# Designing a minibinder for a TusA family sulfurtransferase

The target was a sulfurtransferase TusA family protein from a Deltaproteobacteria bacterium.

Target sequence: MHRLRAGHRDDLRARVTPPLELDLRGVKCPLSWAKAKVRLEALPRGAELDLLLDDPQAVRDIPRAAEAAGHHVVAVAHETERWRIRIEA

Starting binder: RSPEEEREWRRMLRAMAEFLFIMDPEFARRERGLPLDDREARRVVRRYFPDLSEDEQEEVIEELARGRDEFYRRYVAR

Backbone model:
């Protein structure tokens, strides 16, 4: 880990290529999960996808749906004014 | 729609229909091997997908009918 951003909160992310993002703010579950699933199926195996969400139902339900569909939920984070869910394709 | 857009939409429909079997087990348990109850399917699809147009909701219902045995085996039966 280089020290160029020592004060930054995303230290683990600085060691790897940032995951792709899919901005789903304004999209309600389960349509948000459907969009995420289609995107995950198009990514190379092992790639990570970050979902940006503002729907509380999506934050509760997407992790279960992703695991049921055979994907691994790597992290769930509450950020300023949004949620971030990282899923492995 | 272009052929690529149609394939993506079809995958979206499948994901939406599968979601109902993952997240609404009462609906999922009831319908193996029987004709899909149009009124119940419409009620459930409208509840979970209110932002879809009526034509799009109908496409989800058709996808449920087409895939329900597979979805049941995958997500409900163990």
């Amino acid at each position: 880990m280089h020290r160029l951003r020592a004060g930054h909160r995303d230290d683990l992310r600085a060691r790897v290529t940032p995951p792709l993002e899919l901005d789903l703010r304004g999209v309600k579950c389960p349509l948000s999960w459907a969009k995420a699933k289609v995107r995950l199926e198009a990514l190379p195996r092992g790639a990570e996808l970050d979902l940006l969400l503002d729907d509380p139902q999506a934050v509760r339900d997407i992790p279960r749906a992703a695991e049921a569909a055979g994907h691994h939920v790597v992290a769930v984070a509450h950020e300023t004014e949004r949620w971030r869910i990282r899923i492995e394709a | 729609r272009s052929p690529e857009e149609e394939r993506e939409w079809r995958r979206m429909l499948r994901a939406m229909a599968e979601f109902l079997f993952i997240m609404d087990p009462e609906f999922a348990r009831r319908e193996r091997g029987l004709p899909l109850d149009d009124r119940e399917a419409r009620r459930v699809v409208r509840r979970y997908f209110p932002d879809l147009s009526e034509d799009e909701q109908e496409e989800v219902i058709e996808e449920l009918a087409r895939g329900r045995d597979e979805f049941y085996r995958r997500y409900v039966a163990r």

Nothing was tested at the bench: all structures and binding effects here are computed predictions.

## Trial 1

Glu8Asp/Glu18Arg/Ile22Thr versus the starting design: far weaker predicted binding. In the binder's first helix, Glu8 had grazed target Val38, Glu18 had formed a salt bridge with target Lys37, and Ile22 had rested against target Ala68. The variant could not be placed reliably. Like charges meeting at Lys37 or a poorer hydrophobic fit at Ala68 could be responsible, but neither was tested alone.

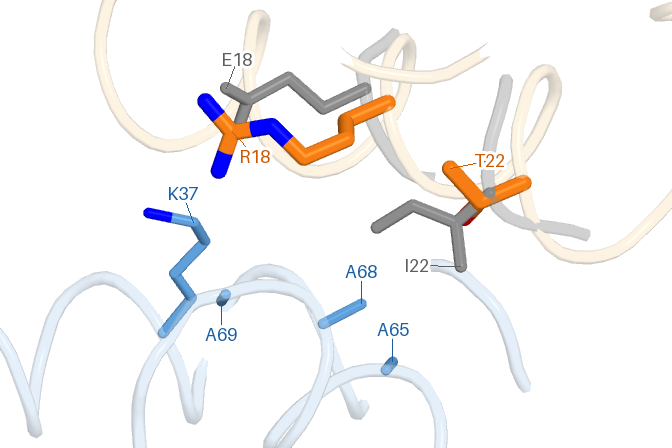
Glu18Arg and Ile22Thr near Lys37, Ala65 and Ala68, with old side chains gray, new ones orange and target residues blue. These views use one predicted model apiece and draw its polar contacts as dashes; some don't hold up in repeat predictions, and the text doesn't count them.

## Trial 2

With Glu8Asn/Glu18Tyr, the modelled complex seemed far more loosely bound. No dependable arrangement emerged. Tyrosine could not keep the salt bridge to target Lys37, and its ring may have been too bulky there, though Asn8 could share the blame.

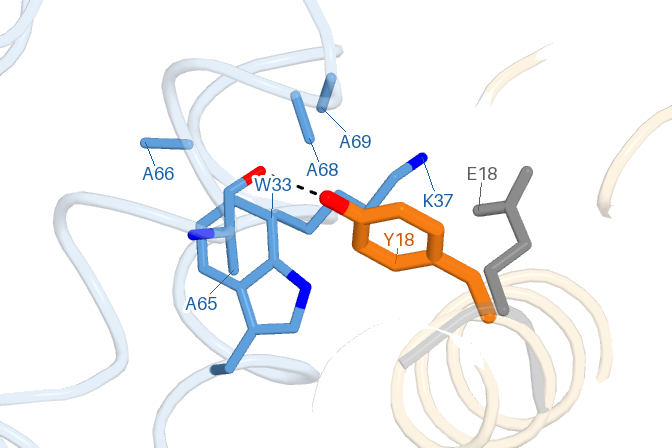
Glu18Tyr beside target Trp33, Lys37 and Ala68.

## Trial 3

Glu8Gly/Ala15Asp was worth a look, because it severely impaired predicted binding. Binder Ala15 had sat against target Ala34 and Lys37, and the variant's position was uncertain. Aspartate may not have fitted that snug spot, while glycine may have loosened the helix.

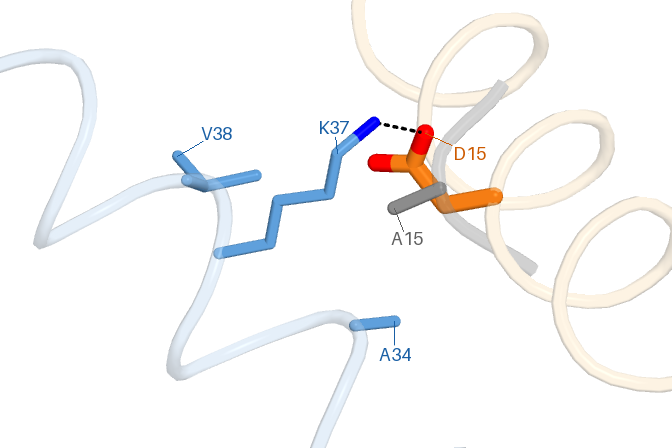
Ala15Asp facing target Ala34, Lys37 and Val38.

## Trial 4

Consider Ala15Gln. Relative to the starting design, still the current lead, predicted affinity fell sharply. This substitution alone left the binder without a convincing placement. Since neutral glutamine fared as poorly as the aspartate variant, the likely explanation was too little room for a larger, polar group against target Ala34.

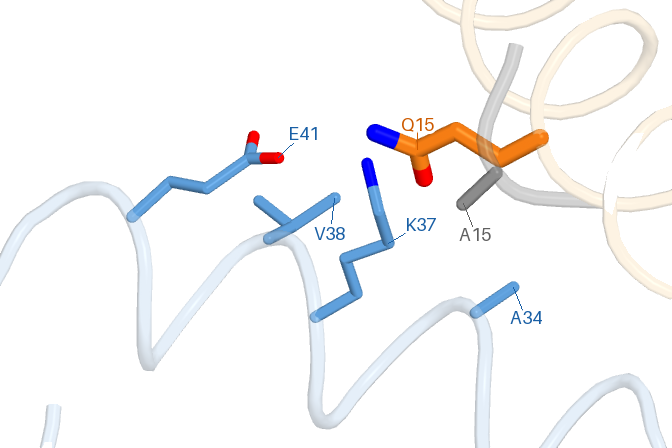
Ala15Gln among target Ala34, Lys37, Val38 and Glu41.

## Trial 5

Tyr48Leu versus the current lead: about equivalent in predicted binding. Tyr48, in the binder's third helix, had leaned on target Pro30, which leucine only brushed. Meanwhile, binder Phe19 reached target Asp61 and Ile22 gained a backbone hydrogen bond with target Arg64, perhaps compensating. The substitution was not kept.

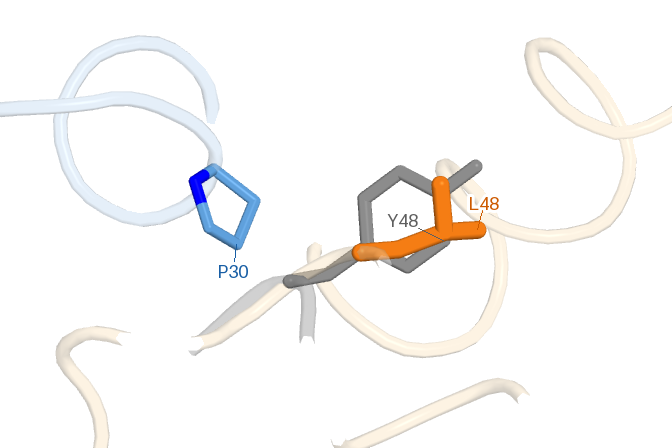
Tyr48Leu next to target Pro30.

## Trial 6

With Met12Leu/Asp51Ser, the predicted complex seemed more tightly bound. Binder Leu12 retained methionine's contacts with target Ala34 and Lys35 but lost Val38. In a binder loop, Asp51 had skimmed target Lys28, and serine also lightly touched Cys29 and Pro30. Elsewhere, binder Met16 met target Leu31, and Phe19 met target Asp61.

The less flexible leucine or the smaller, neutral serine may have let the binder settle better. Both were carried forward as the current lead.

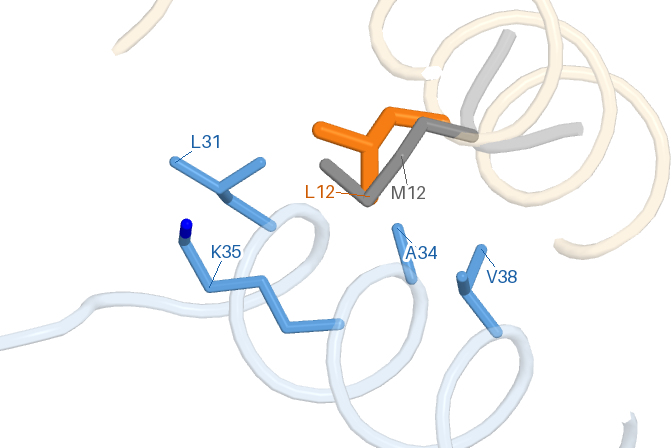
Met12Leu near target Leu31, Ala34, Lys35 and Val38.

## Trial 7

Met23Phe was worth a look, because it impaired computed binding. Methionine, in the binder's first helix, had lain against target Asp61 and Arg64. Phenylalanine kept these and added Ala65, but binder Phe19 lost its hold on target Asp61 and Ala65. The rigid ring may have crowded its neighbor, and the substitution was dropped.

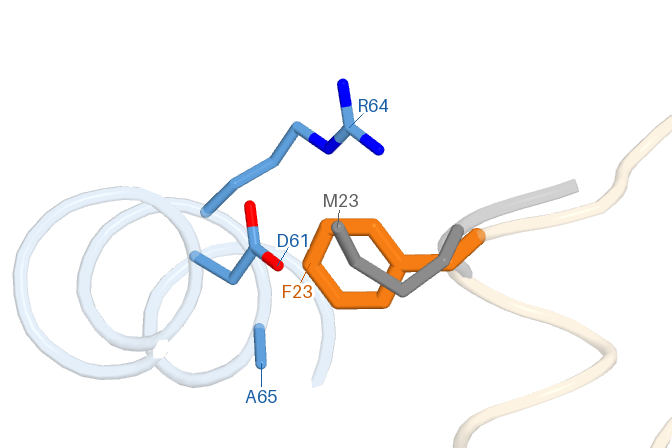
Met23Phe against target Asp61, Arg64 and Ala65.

## Trial 8

Consider Glu54Pro. Relative to the current lead, predicted affinity was essentially unchanged. Neither residue, in the binder's fourth helix, made lasting contact with the target. Proline often disrupts helices but appeared tolerated here. It was not adopted.

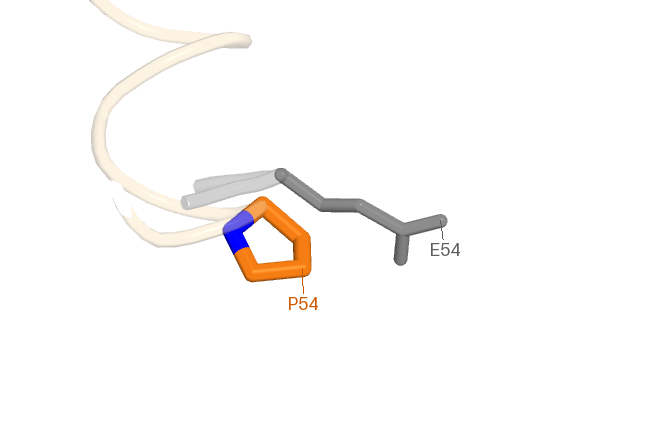
Glu54Pro, with no target residue close enough to draw.

## Trial 9

Arg14Tyr/Met23Phe/Asp55Glu versus the current lead: weaker predicted binding. Binder positions 14 and 55 stayed clear of the target before and after. Phe23 again added target Ala65, while Phe19 again lost that residue and Asp61. Met23Phe had done the same alone, making it the probable cause. None of these was kept.

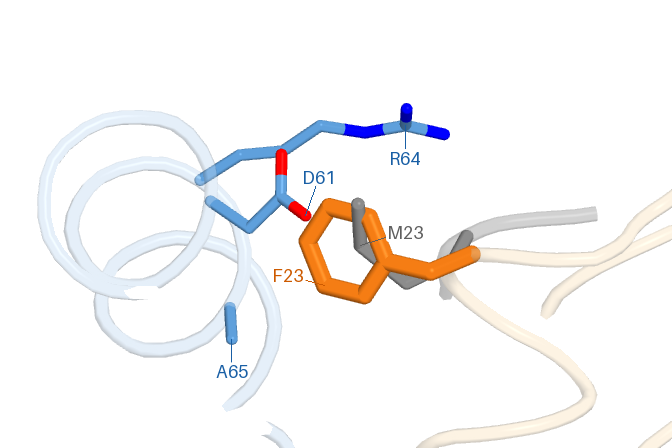
Met23Phe in this combination, with target Asp61, Arg64 and Ala65.

## Trial 10

With Glu5Asp, the modelled complex seemed about as tightly bound. The swap preserved a negative charge early in the binder's first helix, where neither side chain engaged the target. Binder Phe19 slipped off target Asp61 at no evident cost, and Glu5 stayed.

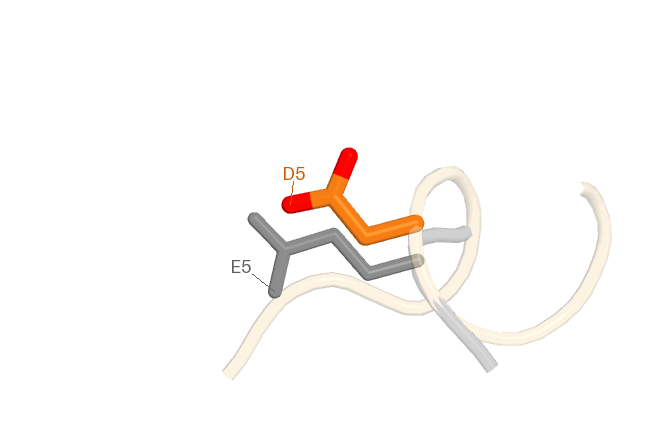
Glu5Asp, with no target residue near enough to show.

## Trial 11

Tyr75Ile was worth a look, because it hardly moved predicted binding. Tyr75, in the binder's fourth helix, had rested on target Ala68, whereas the shorter isoleucine made no persistent contact. That interaction therefore seemed dispensable, although the current lead retained tyrosine.

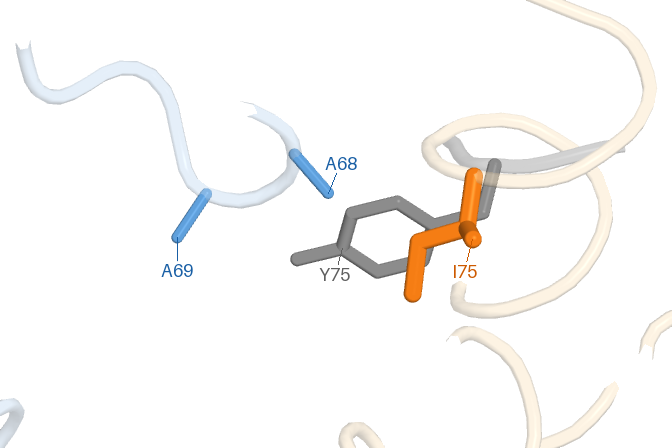
Tyr75Ile near target Ala68 and Ala69.

## Trial 12

Consider Arg11Ala. Relative to the current lead, computed affinity was neither clearly raised nor lowered. Both side chains, in the binder's first helix, only grazed target Val38, and binder Phe19 again let go of target Asp61. Arginine apparently contributed little at this stage, but it remained in place.

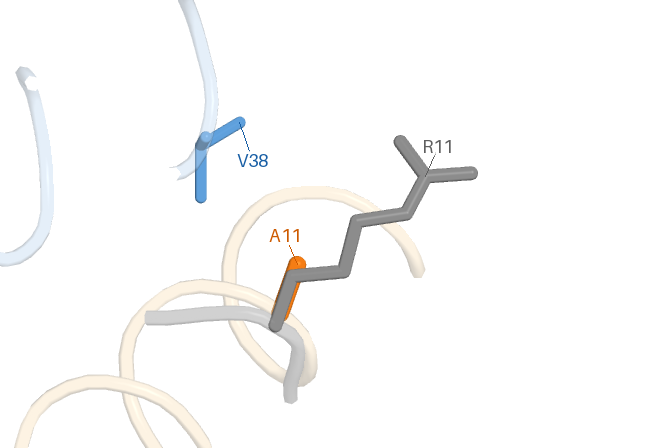
Arg11Ala beside target Val38.

## Trial 13

Glu4Ala/Glu8Tyr/Glu18Gly versus the current lead: stronger predicted binding. Binder position 4 remained out of contact. Glu8 had by now no regular partner, but tyrosine settled onto target Val38. Gly18 gave up the salt bridge to target Lys37, and binder Ile22 gained a backbone hydrogen bond with target Arg64.

Covering a hydrophobic valine with a ring plausibly helped, though no substitution was isolated. The salt bridge was evidently not essential in this setting, hinting that bulk mattered in the earlier Arg18 and Tyr18 variants. This design became the current lead.

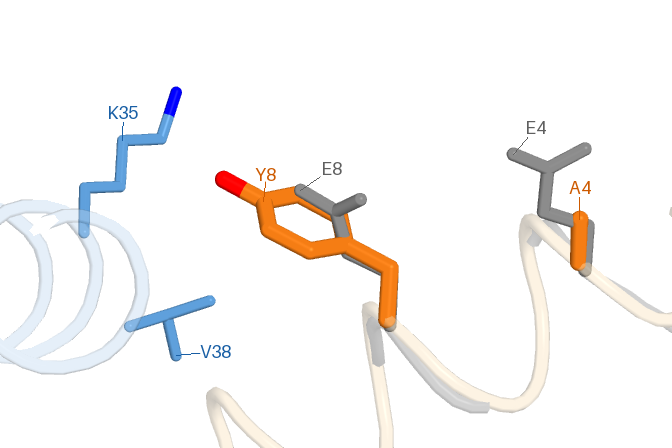
Glu8Tyr and Glu4Ala, with target Lys35 and Val38.

## Trial 14

With Phe49Ala, the predicted complex seemed more tightly bound. This binder loop position pressed against target Pro30 both before and after. A methyl group may have let the loop sit more comfortably than a ring did, although the contacts did not show why. Ala49 joined the current lead.

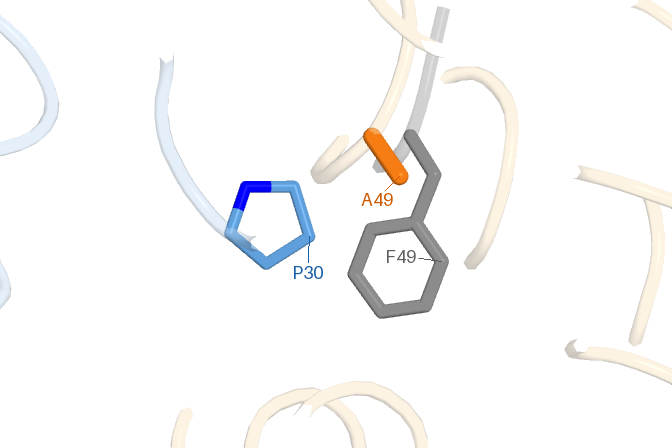
Phe49Ala against target Pro30.

## Trial 15

Phe71Leu was worth a look, because it improved predicted binding. Neither side chain, in the binder's fourth helix, consistently touched the target, so contacts could not explain the gain. An adjustment within the binder's own fold was one possibility. Leu71 was carried forward.

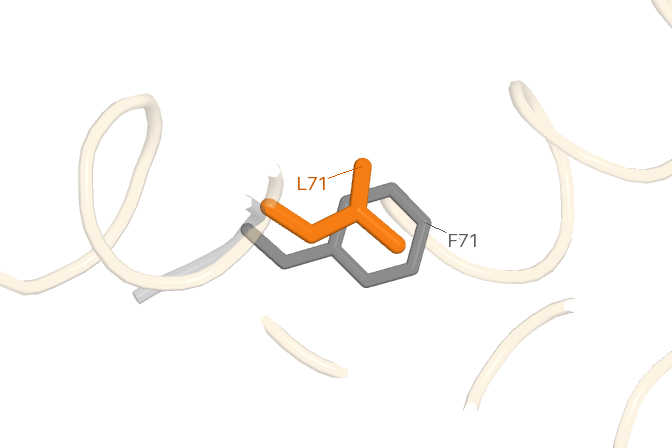
Phe71Leu, with no target residue within drawing distance.

## Trial 16

Consider Phe19Glu/Ser51Phe. Relative to the current lead, predicted affinity was greatly lowered. Binder Phe19 had nestled among target Cys29, Pro30, Trp33, Asp61 and Ala65. Ser51 had come to lie against target Lys28 and hydrogen bond to the Cys29 backbone.

The variant had no trustworthy placement and was discarded. Putting a negative charge in a largely hydrophobic pocket beside Asp61 could explain this, as could replacing the small serine with a bulky ring.

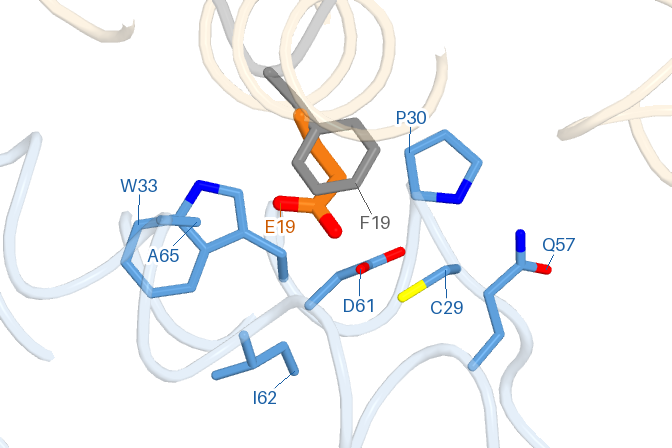
Phe19Glu among target Cys29, Pro30, Trp33, Asp61 and Ala65.

## Trial 17

Tyr8Leu/Ile22Gly/Met23Gln versus the current lead: far weaker predicted binding. Binder Leu8 still covered target Val38. Gly22, however, lost isoleucine's contacts with target Ala65 and Ala68 and the backbone hydrogen bond with Arg64. Gln23 traded methionine's packing against target Asp61 and Arg64 for a hydrogen bond to Asp61.

Binder Tyr48 and Ser51 also lost their hydrogen bonds with target Gln57 and Cys29, respectively. New contacts from binder Leu12 to target Val38 and Leu20 to target Pro30 did not compensate, nor did moving binder Arg74 away from the similarly charged target Lys37. Lost hydrophobic contact at positions 22 and 23 was the likeliest cause, and the variant was set aside.

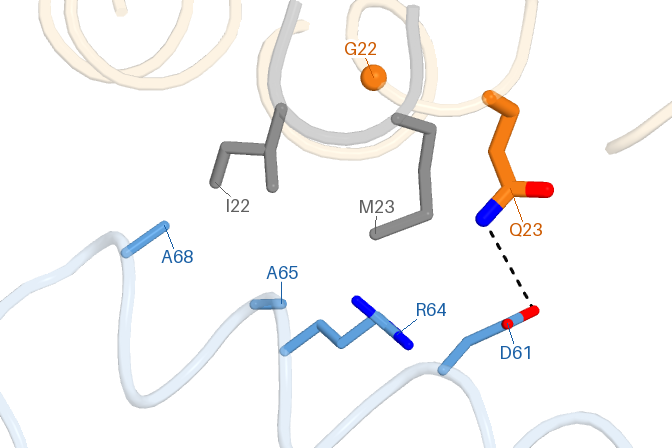
Met23Gln and Ile22Gly near target Asp61, Arg64, Ala65 and Ala68.

## The final design

The best design came from trial 15 and carried Glu4Ala/Glu8Tyr/Met12Leu/Glu18Gly/Phe49Ala/Asp51Ser/Phe71Leu. It was predicted to bind far better than the starting design, with a confidently modelled interface.

Final binder: RSPAEERYWRRLLRAMAGFLFIMDPEFARRERGLPLDDREARRVVRRYAPSLSEDEQEEVIEELARGRDELYRRYVAR

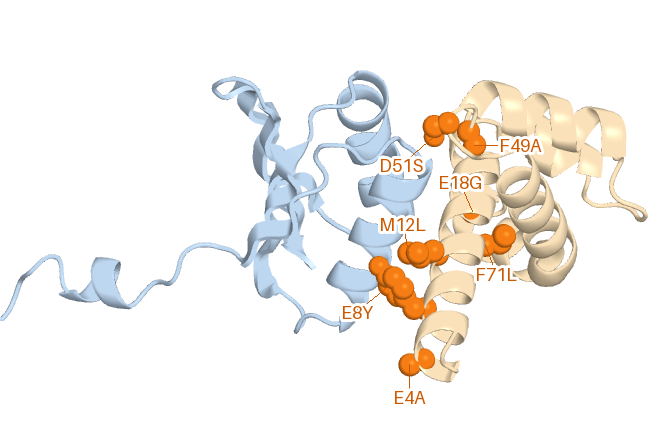
The final complex, with the target pale blue, the binder pale orange and side chains that differ from the start as orange spheres.

## What this target wants

The predictions favor a mostly hydrophobic face along the binder's first helix. Tyr8 covers target Val38, Leu12 and a small Ala15 meet target Ala34, and Met16 reaches target Pro30 and Leu31. Phe19 fills the pocket around target Cys29, Pro30 and Trp33. Further along, branched Ile22 lies on target Ala65 and Ala68, and flexible Met23 on target Asp61 and Arg64.

In the binder's loop, the predictions favor small residues: alanine at 49 against target Pro30, and serine at 51 bonding to the target's Cys29 backbone. Leucine is preferred to phenylalanine at 71, away from the interface. Binder Arg11 ends up in a salt bridge with target Glu41, though it was replaceable earlier, as were Tyr48 and Tyr75.

The clearest things to avoid are a larger polar residue at binder position 15 and an aromatic ring at 23. Evidence from combined substitutions also argues against bulk at 18 or 51, a negative charge at 19, and loss of hydrophobic side chains at 22 and 23.